# Mutational analysis of an antibody Fv against a UbiC domain protein

The target is a UbiC transcription regulator-associated domain-containing protein from *Sphingomonas*.

Target sequence: MYALYFRDLSSRESVTIHKSERLAMDELAARVRLGWLDTLGPRSLDPDVMISRYFETEPAYYSIVKISIRKRNQDI

Starting heavy (HC) and light (LC) chains, each numbered sequentially: VH: EVQLQQSGAELVKPGASVKLSCTASGFGFNDPQVHWVKQRPEQGLEWIGRIFRYWDSTKYDPKFQGKATITADTSSNTAYLQLSSLTSEDTAVYYCARGLFLYYWGQGTTLTVSS VL: DIVLTQSQKFMSTSVGDRVSVTCKASQNVYNFLAWYQQKPGQSPKALIYSASNRQSGVPDRFTGSGSGTDFTLTISNVQSEDLAEYFCQQRYGSPLTFGGGTKLEIK

This is the structural model for those sequences.
Amino acid sequence: MYALYFRDLSSRESVTIHKSERLAMDELAARVRLGWLDTLGPRSLDPDVMISRYFETEPAYYSIVKISIRKRNQDI
Amino acid sequence: EVQLQQSGAELVKPGASVKLSCTASGFGFNDPQVHWVKQRPEQGLEWIGRIFRYWDSTKYDPKFQGKATITADTSSNTAYLQLSSLTSEDTAVYYCARGLFLYYWGQGTTLTVSS
Amino acid sequence: DIVLTQSQKFMSTSVGDRVSVTCKASQNVYNFLAWYQQKPGQSPKALIYSASNRQSGVPDRFTGSGSGTDFTLTISNVQSEDLAEYFCQQRYGSPLTFGGGTKLEIK
Repeated sequence: MYALYFRDLSSRESVTIHKSERLAMDELAARVRLGWLDTLGPRSLDPDVMISRYFETEPAYYSIVKISIRKRNQDI
Repeated sequence: EVQLQQSGAELVKPGASVKLSCTASGFGFNDPQVHWVKQRPEQGLEWIGRIFRYWDSTKYDPKFQGKATITADTSSNTAYLQLSSLTSEDTAVYYCARGLFLYYWGQGTTLTVSS
Repeated sequence: DIVLTQSQKFMSTSVGDRVSVTCKASQNVYNFLAWYQQKPGQSPKALIYSASNRQSGVPDRFTGSGSGTDFTLTISNVQSEDLAEYFCQQRYGSPLTFGGGTKLEIK
């Protein structure tokens, strides 16, 4: 499981939970597309370029963290 | 606290290939982009390319197309730079860089290509 | 390729002085410009991102300014530990490119 932390250009924060890092990145890319501002310059159709340009601008930030799930002892 | 540990110095012959590595460690760090940068004393810093590891998306400076291959192993948080058909022009220090705004840099790997 | 020109290859200064390192882009890079410090034998250290934003832990005496094609890194109250080479980098276009560098020497 993976947690996506996202702070947008308006300083609004969110955390979402995803089964994979790819799904977390897909969600991040979708949010960046929806929140794109013309002042950032052209929005690239390449998600790598788009994400890099978006997150070079304050206050935008993201983090993807693996969530460890501890098993109970009786699962052995 | 993120740390980038690069593989050790390499001394190789012309025409050979070499594979350099960059391993990230630190709790909570998961930036999918890894960039590689070449530095020669008189040539400055040259961006080689980057990998977006979870989409297996790579981009290279055209100067390094066919020379460099960037790969990653997500299970070990390790990125690799393979350089092929080595010449003296490939003698340099190679850095990996990661993180938002390329904040984290490895210590560098010295590659020497000598007859 | 977007060419970044740092017209001053070398600069000499004294402790306490104010110096400015310039970087000119061959085309508009908006604010997608970074500055790095590299001390002899060390990896580059990120100083400034997005033209004017200080990286965490960078002293207030380092200031980035400019947008578009003309950018400046200003070091006020220069310290002896500021002896380094300074590079600009653009992250707007592919490939990413660096300036040729400016070596700052302390008299």

All structures and binding outcomes described here are computational predictions, not measurements.

## Trial 1

Mutating LC leucine 33 to isoleucine has a negative predicted effect. Leu33 has no stable target contact and the variant cannot be placed reliably, so contacts do not explain the loss. The starting design remains the template, the design on which new mutations are made.

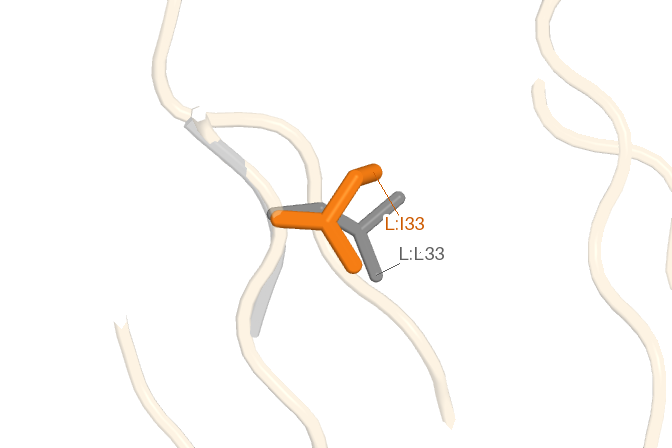
LC leucine 33 to isoleucine, overlaid on the template pose, with the old side chain gray, the new orange, and no target residue (blue elsewhere) near enough to draw. Here and below, any dashes link polar atoms that lie close in one sampled model; the text goes by what most predictions agree on, which may be fewer bonds.

## Trial 2

HC aspartate 31 to isoleucine, tyrosine 54 to asparagine and serine 57 to methionine together rank lower and are discarded. The variant's pose is uncertain. Losing the packing and hydrogen bond between HC Tyr54 and target Glu21 may contribute, but that mutation is not tested alone.

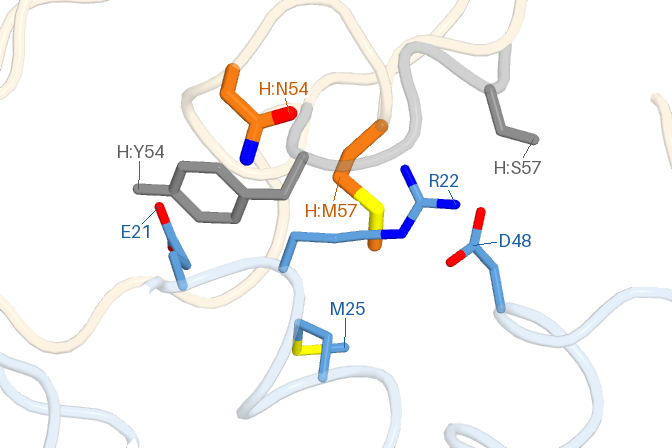
HC tyrosine 54 to asparagine and serine 57 to methionine, with target Glu21, Met25 and Asp48.

## Trial 3

LC tyrosine 30 to asparagine is predicted to be tolerated, and the template stays. Tyr30 rests against target Pro42, so this ring contact appears dispensable, although the variant's own contacts cannot be assigned.

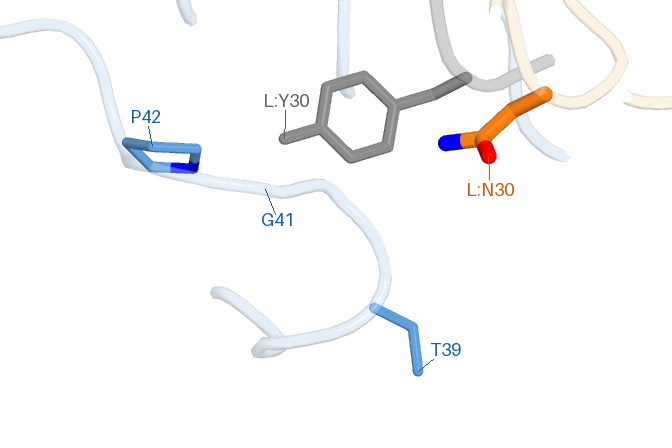
LC tyrosine 30 to asparagine, with target Thr39, Gly41 and Pro42.

## Trial 4

With HC lysine 59 to leucine, HC phenylalanine 101 to tyrosine and LC arginine 91 to serine, computed binding goes down, and the template is kept. HC Lys59 and LC Arg91 form salt bridges with target Asp46 and Glu56, respectively, while HC Phe101 lies against target Phe55 and Glu56. No dependable pose emerges, but removing positive charges from beside these acids is a plausible cause.

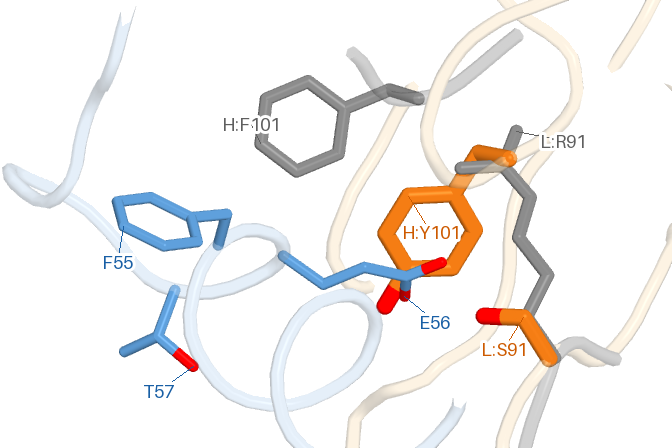
HC phenylalanine 101 to tyrosine and LC arginine 91 to serine, overlaid on the template pose, with target Phe55, Glu56 and Thr57.

## Trial 5

Combining HC glycine 28 to alanine, aspartate 31 to serine and tyrosine 54 to arginine is predicted to be damaging, and none is retained. Arginine could in principle pair with target Glu21, which HC Tyr54 contacts, but no reliable pose supports this. As in trial 2, HC positions 31 and 54 change together, so their effects cannot be separated.

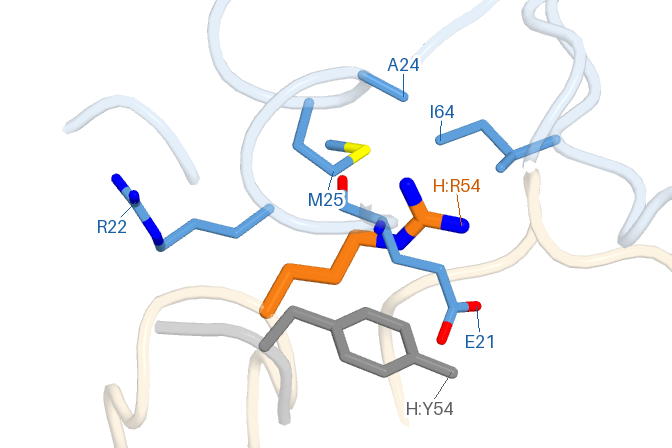
HC tyrosine 54 to arginine, overlaid on the template pose, with target Glu21, Met25 and Ile64.

## Trial 6

A variant with HC leucine 100 to phenylalanine, HC phenylalanine 101 to arginine and LC serine 50 to histidine is predicted to bind far more tightly and becomes the template.

In CDR-H3, HC Leu100 meets only target Phe55, whereas Phe100 also reaches target Ile51, Ser52 and Tyr62, suggesting that a ring fills this largely hydrophobic patch better. HC Arg101 keeps its predecessor's contact with target Glu56, exchanges packing against Phe55 for a hydrogen bond to its backbone, and adds a salt bridge to Glu58. A long cationic side chain seems well suited to this acidic stretch. LC His50 hydrogen-bonds to target Glu56 and Thr57, where serine only grazes Glu56. This trial alone cannot apportion the gain.

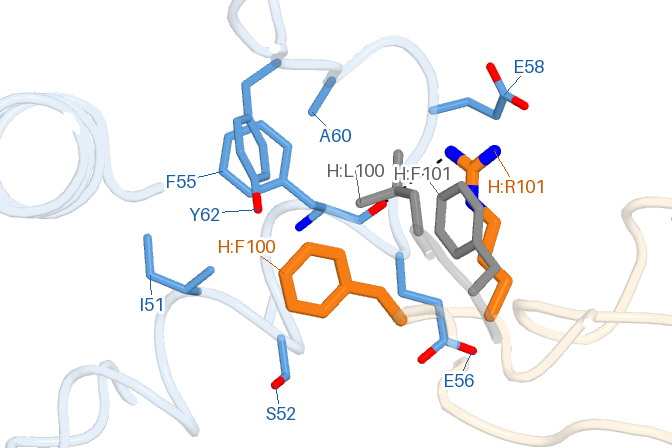
HC leucine 100 to phenylalanine and phenylalanine 101 to arginine, with target Ile51, Phe55, Glu56, Glu58 and Tyr62.

## Trial 7

HC aspartate 31 to proline leaves computed binding about level and is not adopted. A marginal contact with target Tyr62 disappears, as does the packing of HC Asn30 against target Ser63. Neither appears essential.

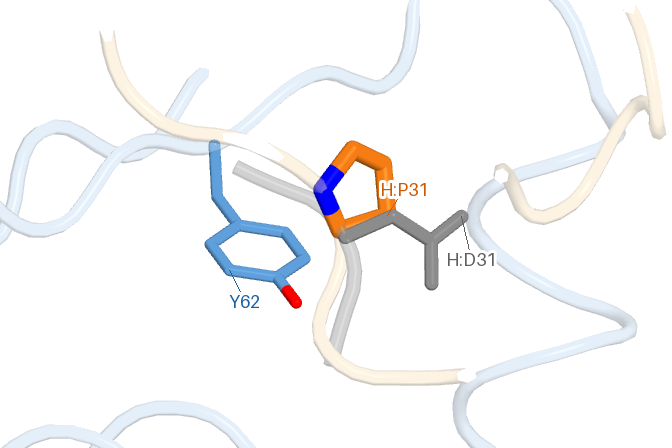
HC aspartate 31 to proline, with target Tyr62.

## Trial 8

HC phenylalanine 100 to tyrosine is predicted to be tolerated, and the template keeps phenylalanine. Tyrosine gives up target Ile51, Ser52 and Phe55, lying instead against Tyr61 and Tyr62 and hydrogen-bonding to the Tyr62 backbone. The new contacts may offset those lost.

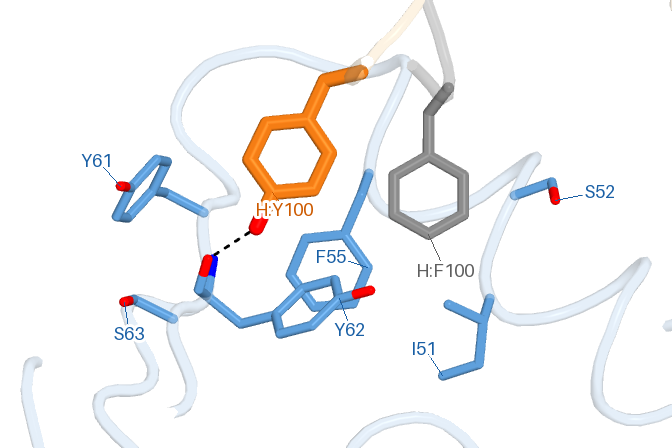
HC phenylalanine 100 to tyrosine, with target Ile51, Phe55, Tyr61 and Tyr62.

## Trial 9

HC serine 57 to aspartate, HC phenylalanine 100 to arginine and LC tyrosine 30 to lysine have a strongly negative predicted effect and are dropped. Without a trustworthy pose, the reasons are inferred. HC Ser57 hydrogen-bonds to target Asp48, which an aspartate could repel, and HC Arg100 would bring charge into the hydrophobic patch. The LC ring beside target Gly41 and Pro42 is also lost.

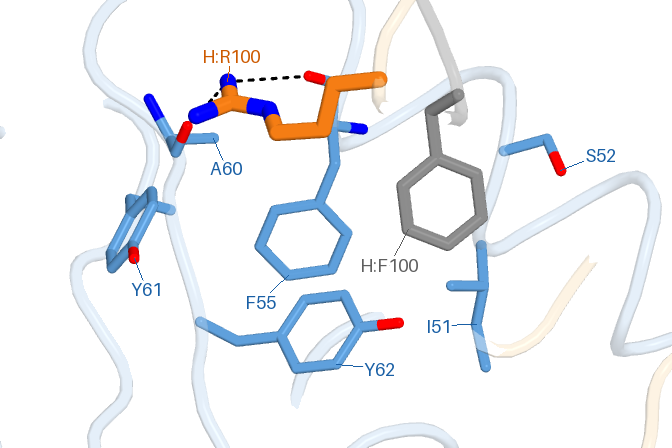
HC phenylalanine 100 to arginine, with target Ile51, Phe55, Tyr61 and Tyr62.

## Trial 10

On mutating LC arginine 91 to threonine, computed binding goes down, so arginine stays. Its salt bridge with target Glu56 gives way to glancing contacts with Arg53 and Glu56. Hydrogen bonds from LC Tyr49 to target Glu58 and from LC His50 to target Glu56 also vanish. This single mutation supports a role for the charge pair, consistent with trial 4.

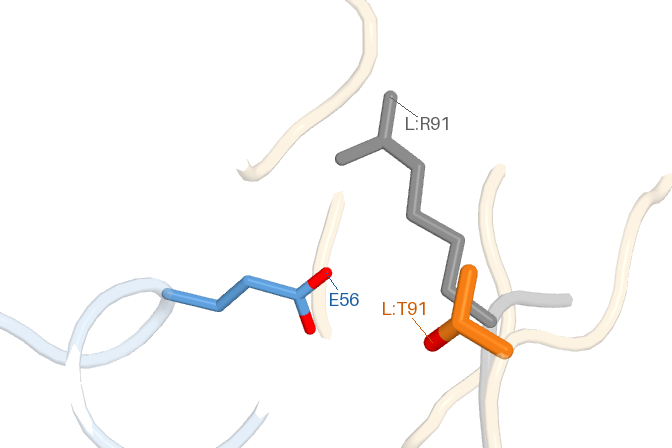
LC arginine 91 to threonine, with target Glu56.

## Trial 11

Returning LC histidine 50 to serine is predicted to be advantageous and gives the next template. Serine only brushes target Glu56 and Thr57, where histidine packs and hydrogen-bonds. Elsewhere, however, HC Arg50 gains a hydrogen bond to target Ser52 and LC Tyr49 settles against target Glu58, perhaps because the smaller residue lets the Fv seat better. The advance over the starting design now rests on the CDR-H3 pair alone.

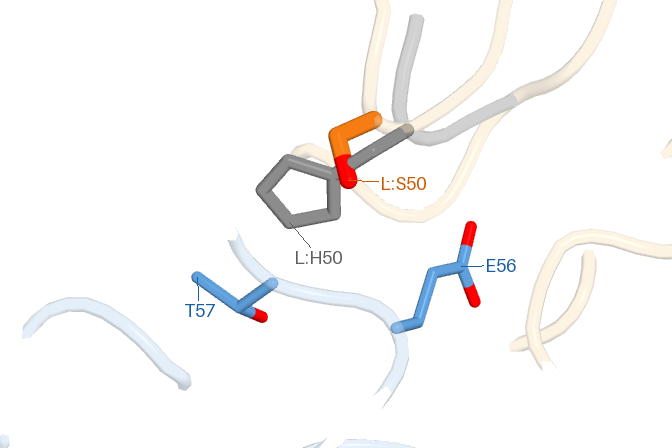
LC histidine 50 to serine, with target Glu56 and Thr57.

## Trial 12

HC tryptophan 55 to leucine ranks higher and is carried forward. Leucine retains target Met25, Pro47 and Asp48 but gives up Arg22, Ala29 and Ile51. Meanwhile, target Asp48 gains a salt bridge with HC Arg50 and packing from HC Ser57, and HC Asn30 hydrogen-bonds to the backbone of target Ile64. A smaller hydrophobic side chain may allow these neighbours to engage.

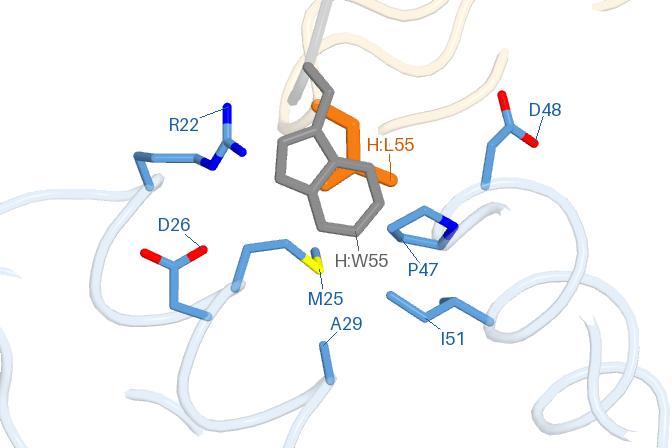
HC tryptophan 55 to leucine, with target Arg22, Met25, Pro47 and Asp48.

## Trial 13

Together, HC asparagine 30 to serine, LC phenylalanine 32 to tyrosine and LC serine 50 to alanine rank about level with the template, which stands. LC Tyr32 preserves the ring's packing and adds a hydrogen bond to the backbone of target Leu40. HC Ser30 and LC Ala50 lose bonds to the backbones of target Ile64 and Glu56, respectively, so gains and losses may cancel.

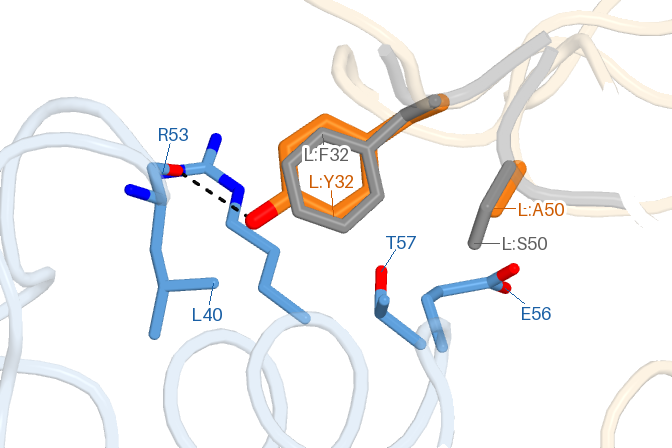
LC phenylalanine 32 to tyrosine and serine 50 to alanine, with target Leu40, Arg53, Glu56 and Thr57.

## Trial 14

The predicted effect of HC leucine 102 to proline is neutral, and leucine is kept. Neither residue engages the target consistently. Target Glu56 loses its contacts with HC Arg101 but gains a possibly compensating hydrogen bond from HC Tyr103.

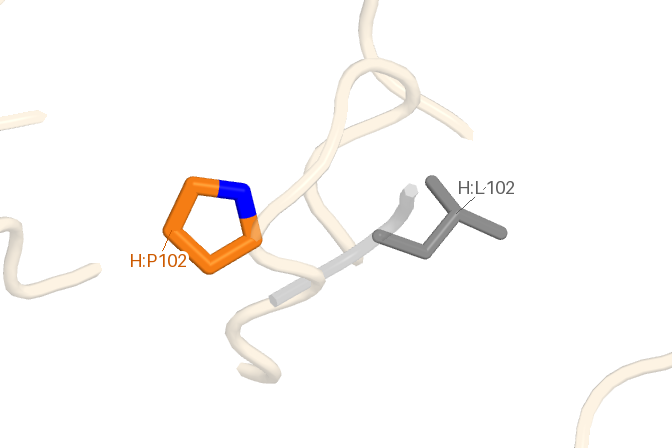
HC leucine 102 to proline, with the template overlaid on the new pose and no target residue near enough to draw.

## Trial 15

LC serine 94 to aspartate makes little difference to computed binding and is not retained. Serine has no steady partner and aspartate only skims target Val49, suggesting a peripheral position.

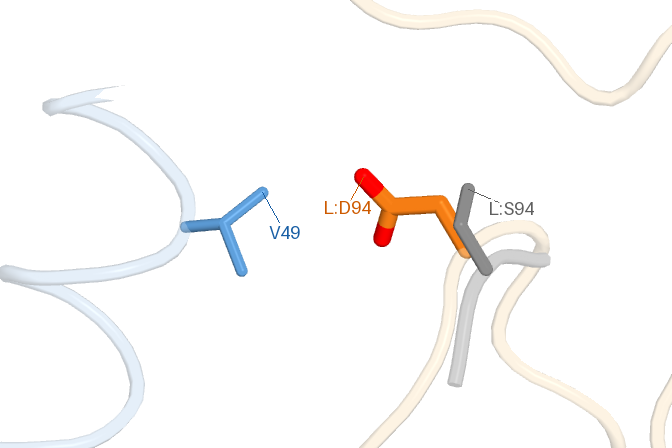
LC serine 94 to aspartate, with target Val49.

## Trial 16

With HC arginine 101 to glutamate, the Fv is predicted to bind far more weakly, and the template is unchanged. Arg101 pairs with target Glu58 and hydrogen-bonds to the backbones of target Glu56 and Ala60. The variant's placement is uncertain, but a carboxylate cannot donate those bonds and is probably repelled by the target's glutamates.

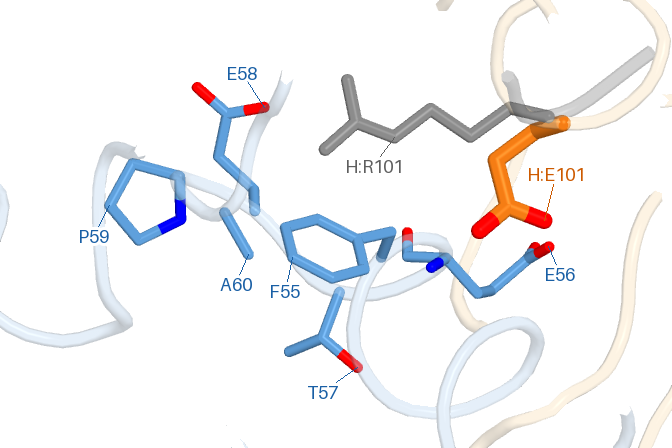
HC arginine 101 to glutamate, overlaid on the template pose, with target Glu56, Glu58 and Ala60.

## Final design and target preferences

The best design comes from trial 12 and ranks far higher than the start. It carries HC tryptophan 55 to leucine, leucine 100 to phenylalanine and phenylalanine 101 to arginine.

Final sequences: VH: EVQLQQSGAELVKPGASVKLSCTASGFGFNDPQVHWVKQRPEQGLEWIGRIFRYLDSTKYDPKFQGKATITADTSSNTAYLQLSSLTSEDTAVYYCARGFRLYYWGQGTTLTVSS VL: DIVLTQSQKFMSTSVGDRVSVTCKASQNVYNFLAWYQQKPGQSPKALIYSASNRQSGVPDRFTGSGSGTDFTLTISNVQSEDLAEYFCQQRYGSPLTFGGGTKLEIK

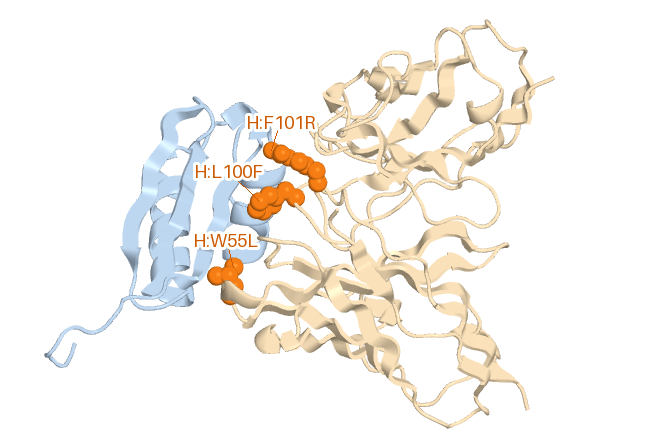
The final complex, with the target pale blue, the binder pale orange and side chains that differ from the start as orange spheres.

The predictions favor arginines at HC 101 and LC 91, facing target Glu58 and Glu56, and phenylalanine or tyrosine at HC 100, beside target Tyr62. They prefer leucine to tryptophan at HC 55, near target Met25 and Pro47, and serine to histidine at LC 50, although the larger residues make more contacts of their own. HC Arg50, Arg53 and Lys59 extend the modelled charge pairing to target Asp48, Glu21 and Asp46, and HC Phe52 and Tyr54 cover target Met25, though none of these is tested singly.

HC 31, HC 102, LC 30 and LC 94 each accept a substitution with little predicted effect. The predictions argue against an acid at HC 101, loss of LC Arg91 and isoleucine at LC 33. Less certainly, because the evidence comes from combined mutations, they also disfavor a charge at HC 100, an acid at HC 57 and replacement of HC Tyr54.